Mutations in a nanobody designed against the bacterial UPF0235 protein ENJ37_09840

Target sequence: MAAVLRDADGGVVVTVRVRPRSSRDSVDGASDGALRVRIAAAPVDGGANRRLVDFIASVLGVRRSQVELAGGPRSRTKRLYVRGLTAGEAARRLGLERGGGSREGGGS

Starting nanobody sequence: QVQLQESGGGLVQAGGSLRLSCAASGTFGNIVEMGWYRQAPGKERELVASITLIGRTNYADSVKGRFTISRDNAKNTVYLQMNSLKPEDTAVYYCAVRVPARPPGEPYFDYWGQGTQVTVSS

Predicted starting complex, target first:
């Protein structure tokens, strides 16, 4: 099975399958080796790609400048390169693996 | 920072159903995990159910087959459908969310709702 995330020098490659023309940007899940996302952009060339990059940066908690489209600009399946993030940390931030911290007990 | 708005608690007879909701708002990029915890008088708070951004779920053994957790990522809202309720389910139910800190590598932040009472009478 192809992995949603692949380590690359200095960062991670994220495979994303995009559904445009949605009411909001959101993550739908992960399957078939891709993170499935909805993007609130018209299905015109370029607009959805720019919005996707912004959205993924926000989801992963990195700066927009750390994210670039690495492949598939005209495809619904895209590859994004994210600098300064390991595959493990990206997996935790996406809920693909359990986070590292324990839950705080007795929270009010 | 995150604000949580819980709803759906109340009094119900054994065998009945309730649906809890918790909507998250505020400044955050993502909610990695959302869930429900409960605390009965004289007991420790325990996990009831949790669900991750991509839909992976975890349930306490005591609620499996009776409770269903779901989330709507576009609305940042988590739901707990509670069926076949028992007096033992009586507790304060708390919504909890986990949000990644920035920059990457920092600890996660956990936020908690104020709790909603669920009372199941025989």
């Amino acid at each position: 099975m192809a992995a949603v995330l692949r380590d690359a020098d200095g960062g991670v490659v994220v495979t994303v399958r995009v559904r445009p023309r949605s009411s909001r940007d959101s993550v739908d899940g992960a399957s078939d080796g891709a993170l499935r996302v909805r993007i609130a952009a018209a299905p015109v060339d370029g607009g959805a790609n720019r919005r996707l990059v912004d959205f993924i940066a926000s989801v992963l908690g990195v700066r927009r400048s750390q994210v670039e489209l690495a492949g598939g600009p005209r495809s619904r399946t895209k590859r994004l390169y994210v600098r300064g993030l390991t595959a493990g940390e990206a997996a935790r931030r996406l809920g693909l693996e359990r986070g590292g911290g324990s839950r705080e007990g007795g929270g009010s | 920072q995150v604000q949580l708005q819980e709803s759906g608690g109340g009094l119900v007879q054994a065998g009945g159903s309730l649906r809890l909701s918790c909507a998250a708002s505020g400044t955050f990029g993502n909610i990695v995990e959302m869930g429900w915890y409960r605390q009965a008088p004289g007991k420790e708070r325990e996990l009831v159910a949790s669900i991750t951004l991509i839909g992976r779920t975890n349930y306490a053994d005591s609620v499996k087959g009776r409770f269903t957790i779901s989330r709507d990522n576009a609305k940042n809202t988590v739901y707990l459908q509670m069926n076949s309720l028992k007096p033992e389910d009586t507790a304060v139910y708390y919504c909890a969310v986990r949000v990644p800190a920035r920059p990457p590598g920092e600890p996660y932040f956990d936020y908690w709702g104020q709790g909603t009472q669920v009372t199941v009478s025989s």

The site includes the target's strand around Val27, the region from Ser58 to Val62, and the helix carrying Arg93 and Leu94, which leads into a glycine-rich tail. In the starting nanobody, CDR1 meets target Val59 and Arg93, CDR2 covers Val27 to Ala30 and Leu94 to Leu96, and CDR3 reaches Gly61, Val62, Leu85 and Arg93. Residues are numbered sequentially along each chain, without an antibody scheme. All structures and binding effects described here are computed, not measured.

1. With Y108N, modelled binding to the target drops. Tyr108 in CDR3 only grazes target Arg92, Arg93, Gly99 and Gly100, and the asparagine brushes Arg103 instead. Binder Pro100 also loses its packing against target Arg93, so the aromatic ring may help position the loop despite its light contacts. Tyr108 is kept.

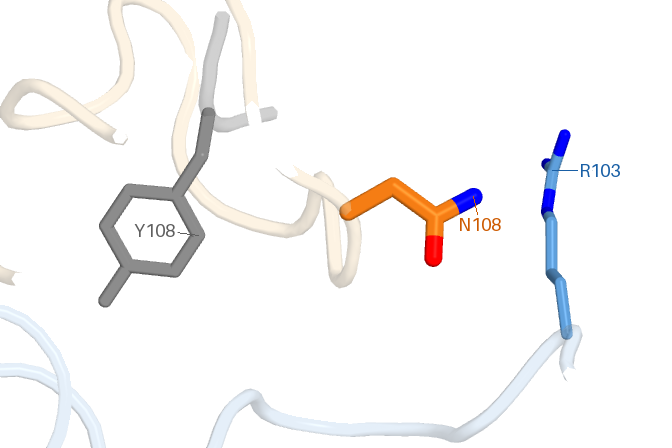
Y108N near target Arg103, with the old binder laid onto the new pose, the old side chain in gray, the new one in orange and the target in blue. Only one of the repeated predictions is pictured each time, with dashes for its possible hydrogen bonds; the text counts only contacts that most of the models share.

2. R56E against the best design so far gives a large predicted advantage to the existing design. Arg56 in CDR2 hydrogen-bonds to the backbone of target Leu96, whereas the glutamate variant cannot be placed reliably. A carboxylate cannot donate a hydrogen bond and may be repelled by nearby target Glu97.

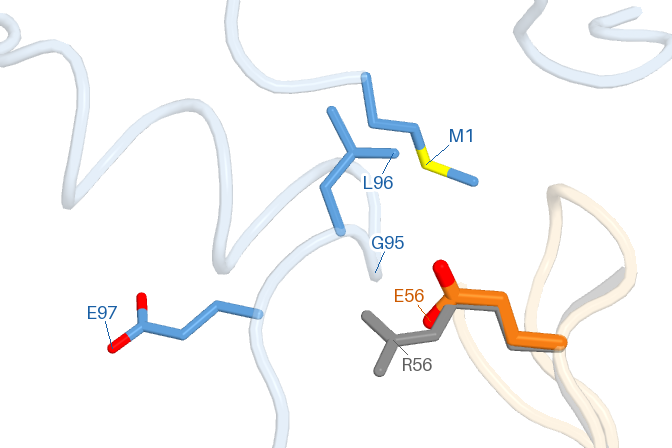
R56E with target Met1, Gly95, Leu96 and Glu97.

3. For the G105R variant, binding is predicted to deteriorate. The binder's Gly105, in CDR3, lies at the edge of contact with target Glu89 and Arg93. The variant's pose is uncertain, so contacts do not explain the loss, though the loop may need glycine's small size or backbone freedom.

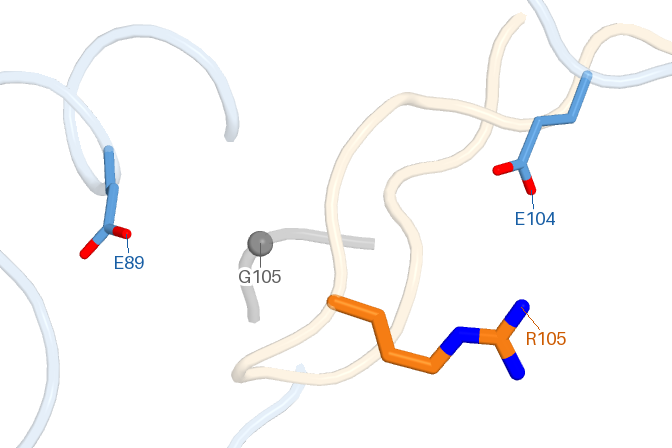
G105R with target Glu89 and Glu104.

4. On this prediction, V32L would make binding weaker. Val32 in CDR1 rests against target Arg93, and no dependable pose emerges with leucine. Both side chains are hydrophobic, which suggests that the shorter, beta-branched valine has the more suitable shape.

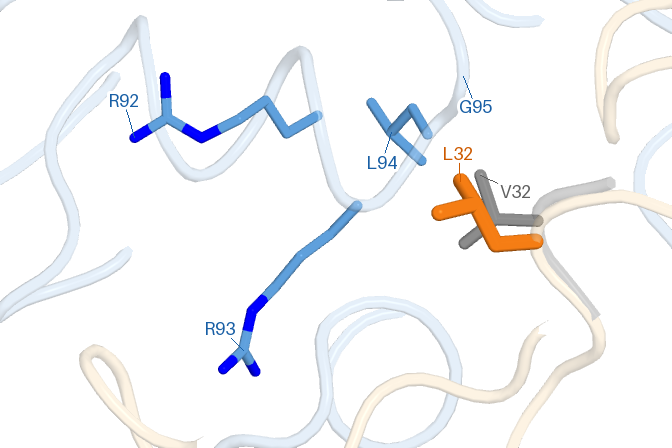
V32L with target Arg92, Arg93, Leu94 and Gly95.

5. I54P is computed to be strongly unfavorable for binding. Ile54 in CDR2 bridges two target segments, touching Gly29 and Ala30 on one and Gly95 and Leu96 on the other. With proline, the binding mode is unresolved. Its short ring probably cannot span this patch and may also distort the loop.

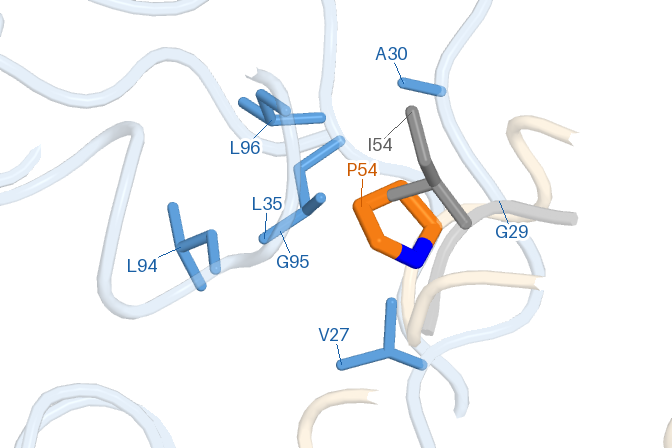
I54P among target residues including Gly29, Ala30, Gly95 and Leu96.

6. With Y108T, modelled binding drops sharply. The light contacts of binder Tyr108 with target Arg92, Arg93, Gly99 and Gly100 give way to a poorly defined complex. Together with Y108N, this suggests that a small polar side chain cannot stand in for the ring.

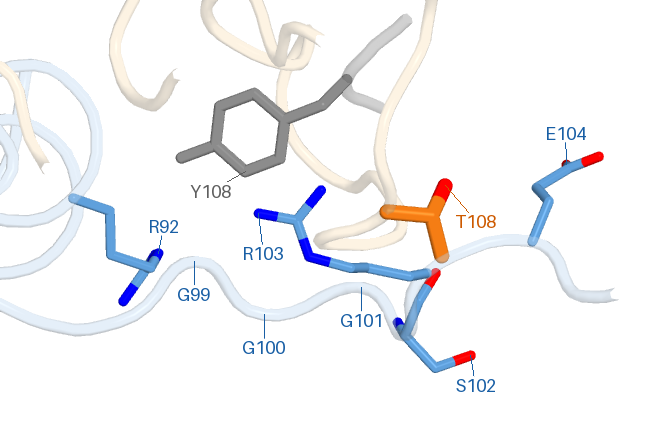
Y108T laid onto the earlier design's pose, with target Arg92 and Gly99 through Glu104.

7. Between P100E and the best design so far, the prediction heavily favors the latter. Pro100 in CDR3 lies against target Arg93, while the variant has no trustworthy placement. Although glutamate could in principle pair with that arginine, proline's rigidity and nonpolar surface appear to matter more.

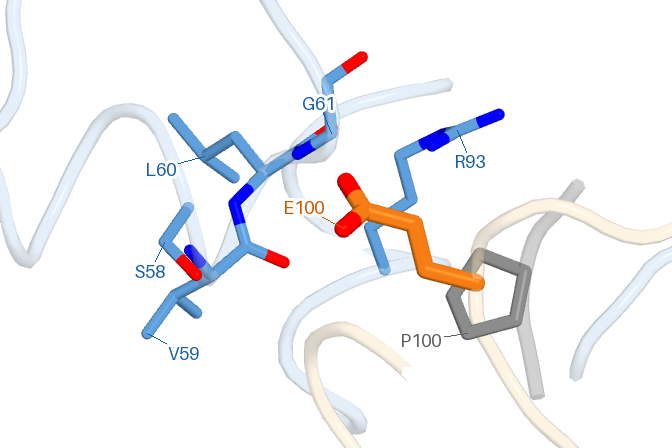
P100E laid onto the earlier design's pose, with target Ser58 through Gly61 and Arg93.

8. For the N30M variant, binding is expected to weaken. Asn30 in CDR1 touches target Val59 and hydrogen-bonds to the Arg93 backbone. Methionine keeps the Val59 contact and reaches target Phe55, but gives up the hydrogen bond. Binder Pro107 also meets target Ser102, yet the added packing apparently does not repay the lost polar anchor.

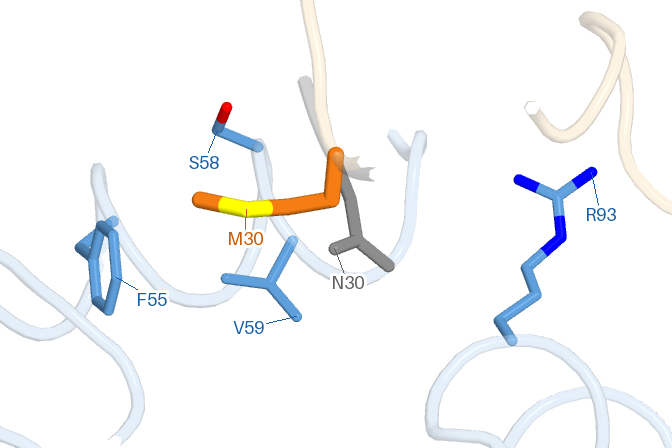
N30M with target Phe55, Ser58, Val59 and Arg93.

9. On this prediction, P104V would leave binding about the same. Pro104 in CDR3 sits on target Val62 and Leu85, valine shifts to Leu85 and Glu89, and binder Pro107 gains contact with target Ser102. Another compact nonpolar residue thus seems acceptable. The starting sequence remains the best design so far.

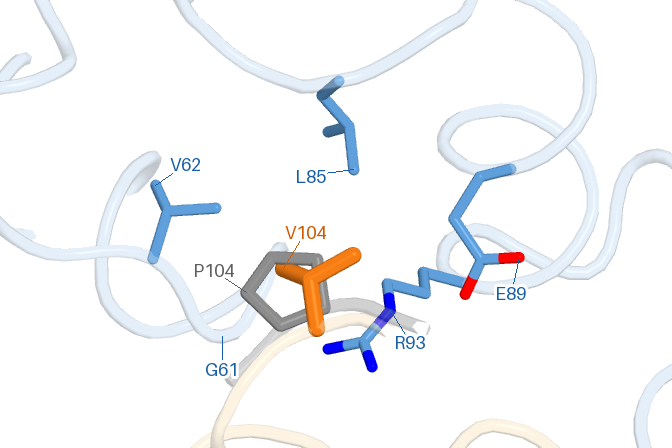
P104V with target Gly61, Val62, Leu85, Glu89 and Arg93.

10. D110N is predicted to be favorable for binding. Asp110 in CDR3 only skims target Ser102, Arg103 and Glu104, whereas Asn110 forms backbone-to-backbone hydrogen bonds with target Arg103 and Gly105. The binder's Arg98 also gains hydrogen bonds to the backbone of target Gly99 and Gly100. Since Asn110 bonds through its main chain, the side-chain effect is probably indirect: removing a negative charge near target Glu104 may let the tail settle alongside CDR3. D110N is carried forward.

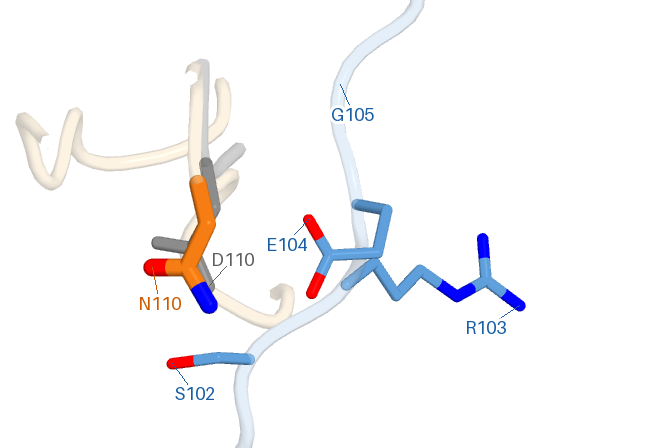
D110N with target Ser102, Arg103, Glu104 and Gly105.

11. With Y108F added, modelled binding rises. In the D110N design, binder Tyr108 contacts target Arg92 and Gly100, hydrogen-bonds to the Arg93 backbone, and pairs its main chain with Gly101 and Arg103. Phenylalanine keeps that pairing and lies against Arg92 and Arg93, suggesting that the ring matters more than the hydroxyl. Binder Glu106 gains a salt bridge to target Arg103, and binder Pro107 meets Ser102. Meanwhile, binder Arg98 loses its bond to target Gly100, and binder Pro104 leaves Arg93. Y108F is carried forward.

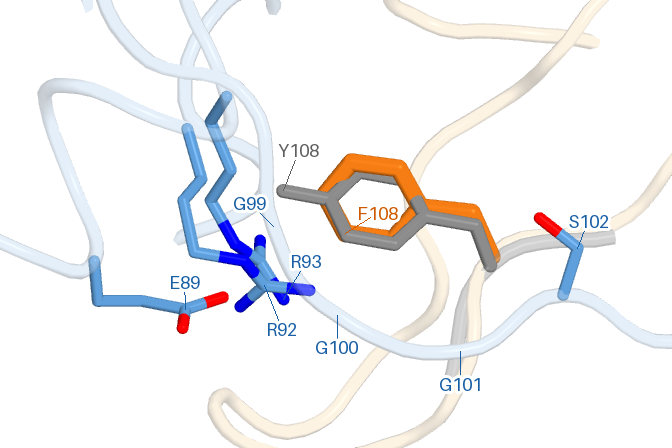
Y108F with target Glu89, Arg92, Arg93 and Gly99 through Ser102.

12. A101P against the best design so far gives the variant a large predicted disadvantage. Ala101 in CDR3 uses its backbone to hydrogen-bond with target Arg93, and the proline variant finds no convincing pose. Proline lacks an amide hydrogen and restricts backbone angles, either of which could disrupt this part of the loop.

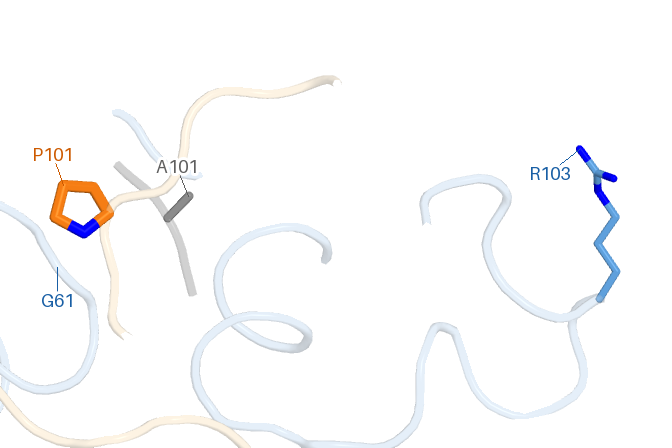
A101P with target Gly61 and Arg103.

13. For the L53Y variant, computed binding deteriorates. Leu53 in CDR2 nestles against target Val27 and Leu94, and tyrosine keeps both while adding Val59. New contacts appear elsewhere, including a salt bridge from binder Asp72 to target Arg24. However, binder Val32, Ile54 and Ala74 lose interactions with target Leu94, Ala30 and Arg24, respectively. The larger ring may be shifting neighbors that already fit well.

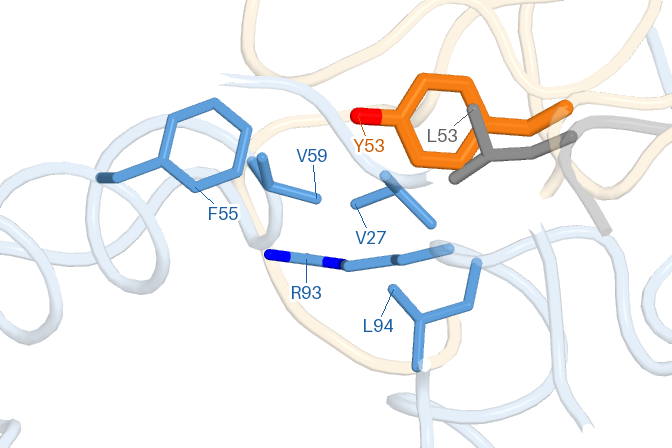
L53Y with target Val27, Phe55, Val59, Arg93 and Leu94.

14. On this prediction, R56S would make little difference to binding. Binder Arg56 bonds to the backbone of target Leu96 but lies near the like-charged target Arg98. Serine makes no lasting contact, binder Glu33 loses its salt bridge to that arginine, and binder Pro104 leaves target Glu89. Relief of repulsion may offset these losses, and the result suggests that the R56E penalty comes mainly from introducing glutamate. Arg56 is kept.

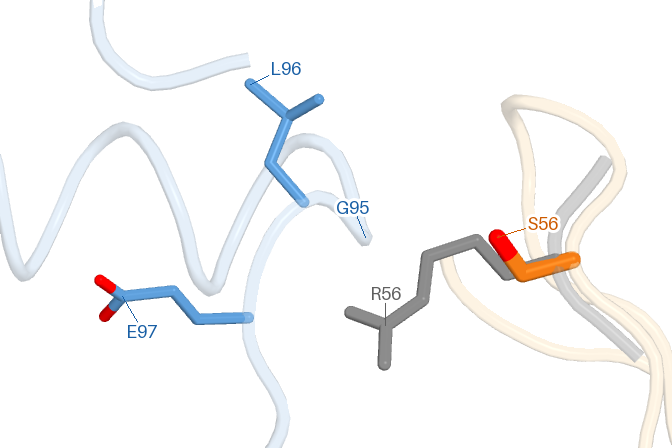
R56S with target Gly95, Leu96 and Glu97.

15. F109I is computed to be favorable for binding. Phe109 in CDR3 touches target Arg103 and Gly105, while isoleucine touches only Arg103. Binder Arg98 regains its bond to the target Gly100 backbone and binder Pro104 moves from Glu89 back to Arg93, although binder Glu106 loses its salt bridge to Arg103. The smaller, beta-branched residue may suit the extended backbone that pairs with the tail. F109I is carried forward.

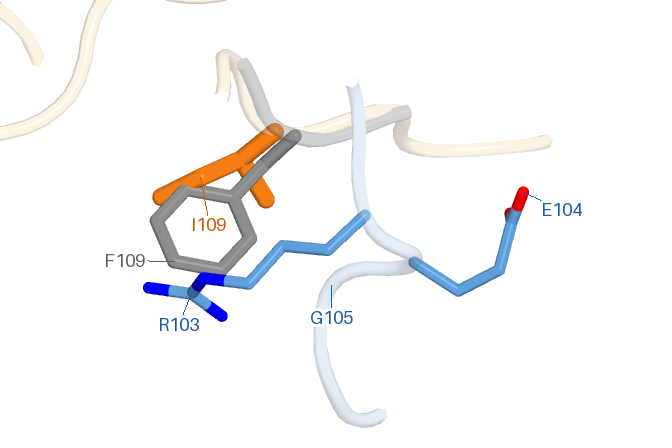
F109I with target Arg103, Glu104 and Gly105.

16. With P103G, modelled binding falls. Pro103 in CDR3 makes a backbone hydrogen bond to target Arg93, but glycine holds no stable contact. Its neighbors Arg102 and Pro104 lose their packing against target Gly61 and Arg93, respectively. A looser loop probably costs more than is gained by new contacts from binder Phe108 to target Gly100 and binder Asn110 to target Glu104.

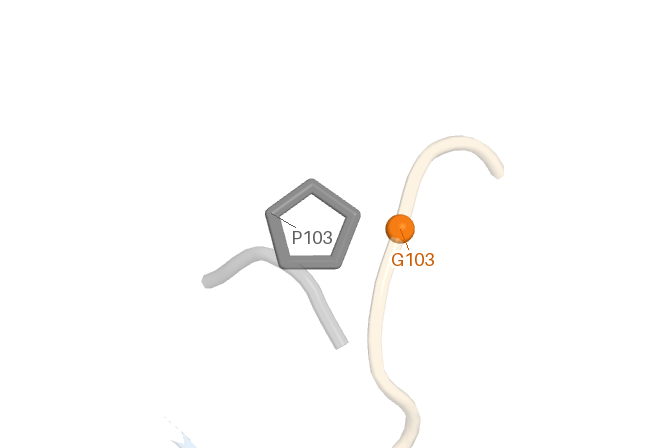
P103G, with no target residue close enough to be drawn.

17. Between P104F and the best design so far, the prediction strongly favors the existing design. Binder Pro104 fits against target Val62, Leu85 and Arg93, whereas phenylalanine meets Gly61 and Val62. Binder Asn110 gains a hydrogen bond to target Glu104, but binder Pro100 and Ala101 lose their hold on Arg93, and binder Val32 leaves Leu94. Given that valine is tolerated, the likely cause is the bulk of the ring.

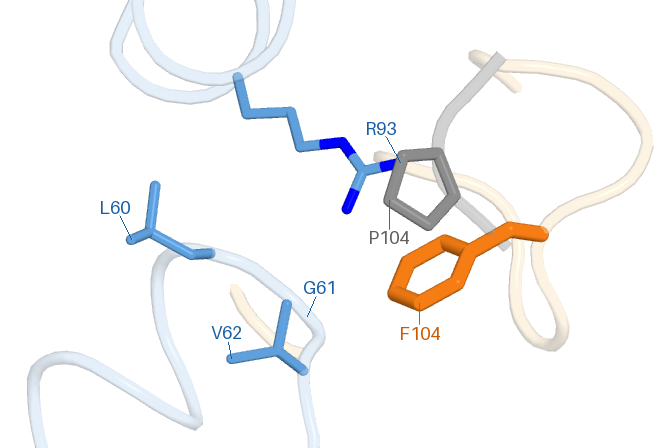
P104F, with the old binder laid onto the new pose, beside target Leu60, Gly61, Val62 and Arg93.

The best design overall is Y108F/F109I/D110N. It is predicted to bind far better than the starting nanobody, and its interface is modelled with confidence.

Final sequence: QVQLQESGGGLVQAGGSLRLSCAASGTFGNIVEMGWYRQAPGKERELVASITLIGRTNYADSVKGRFTISRDNAKNTVYLQMNSLKPEDTAVYYCAVRVPARPPGEPFINYWGQGTQVTVSS

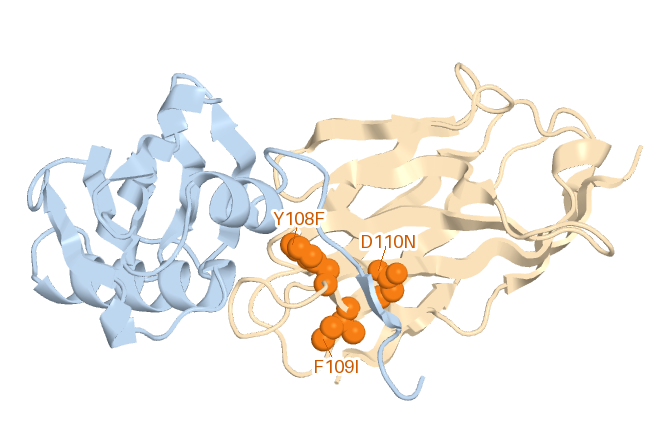
The final complex, with the target in pale blue, the binder in pale orange and the Y108F/F109I/D110N side chains as orange spheres.

The predictions favor a binder that surrounds target Arg93 and pairs with the glycine-rich tail. Around Arg93, they favor hydrogen-bonding Asn30 and compact Val32 in CDR1, together with a CDR3 that keeps Pro100, Ala101 and Pro103 and has a small nonpolar residue, proline or valine, at 104. In CDR2, aliphatic Leu53 and Ile54 suit the patch formed by target Val27, Ala30, Leu94 and Leu96, while position 56 accepts arginine or serine. Along the tail, the preferred binder residues are an aromatic at 108, ideally phenylalanine, isoleucine at 109 and neutral asparagine at 110, supported by hydrogen bonds from binder Arg98.

The predictions disfavor acidic residues at binder positions 56, 100 and 110, large aromatics at 53 and 104, and small polar residues at 108. They also weigh against the longer side chains tried at 30, 32 and 105, new prolines at 54 and 101, and glycine at 103.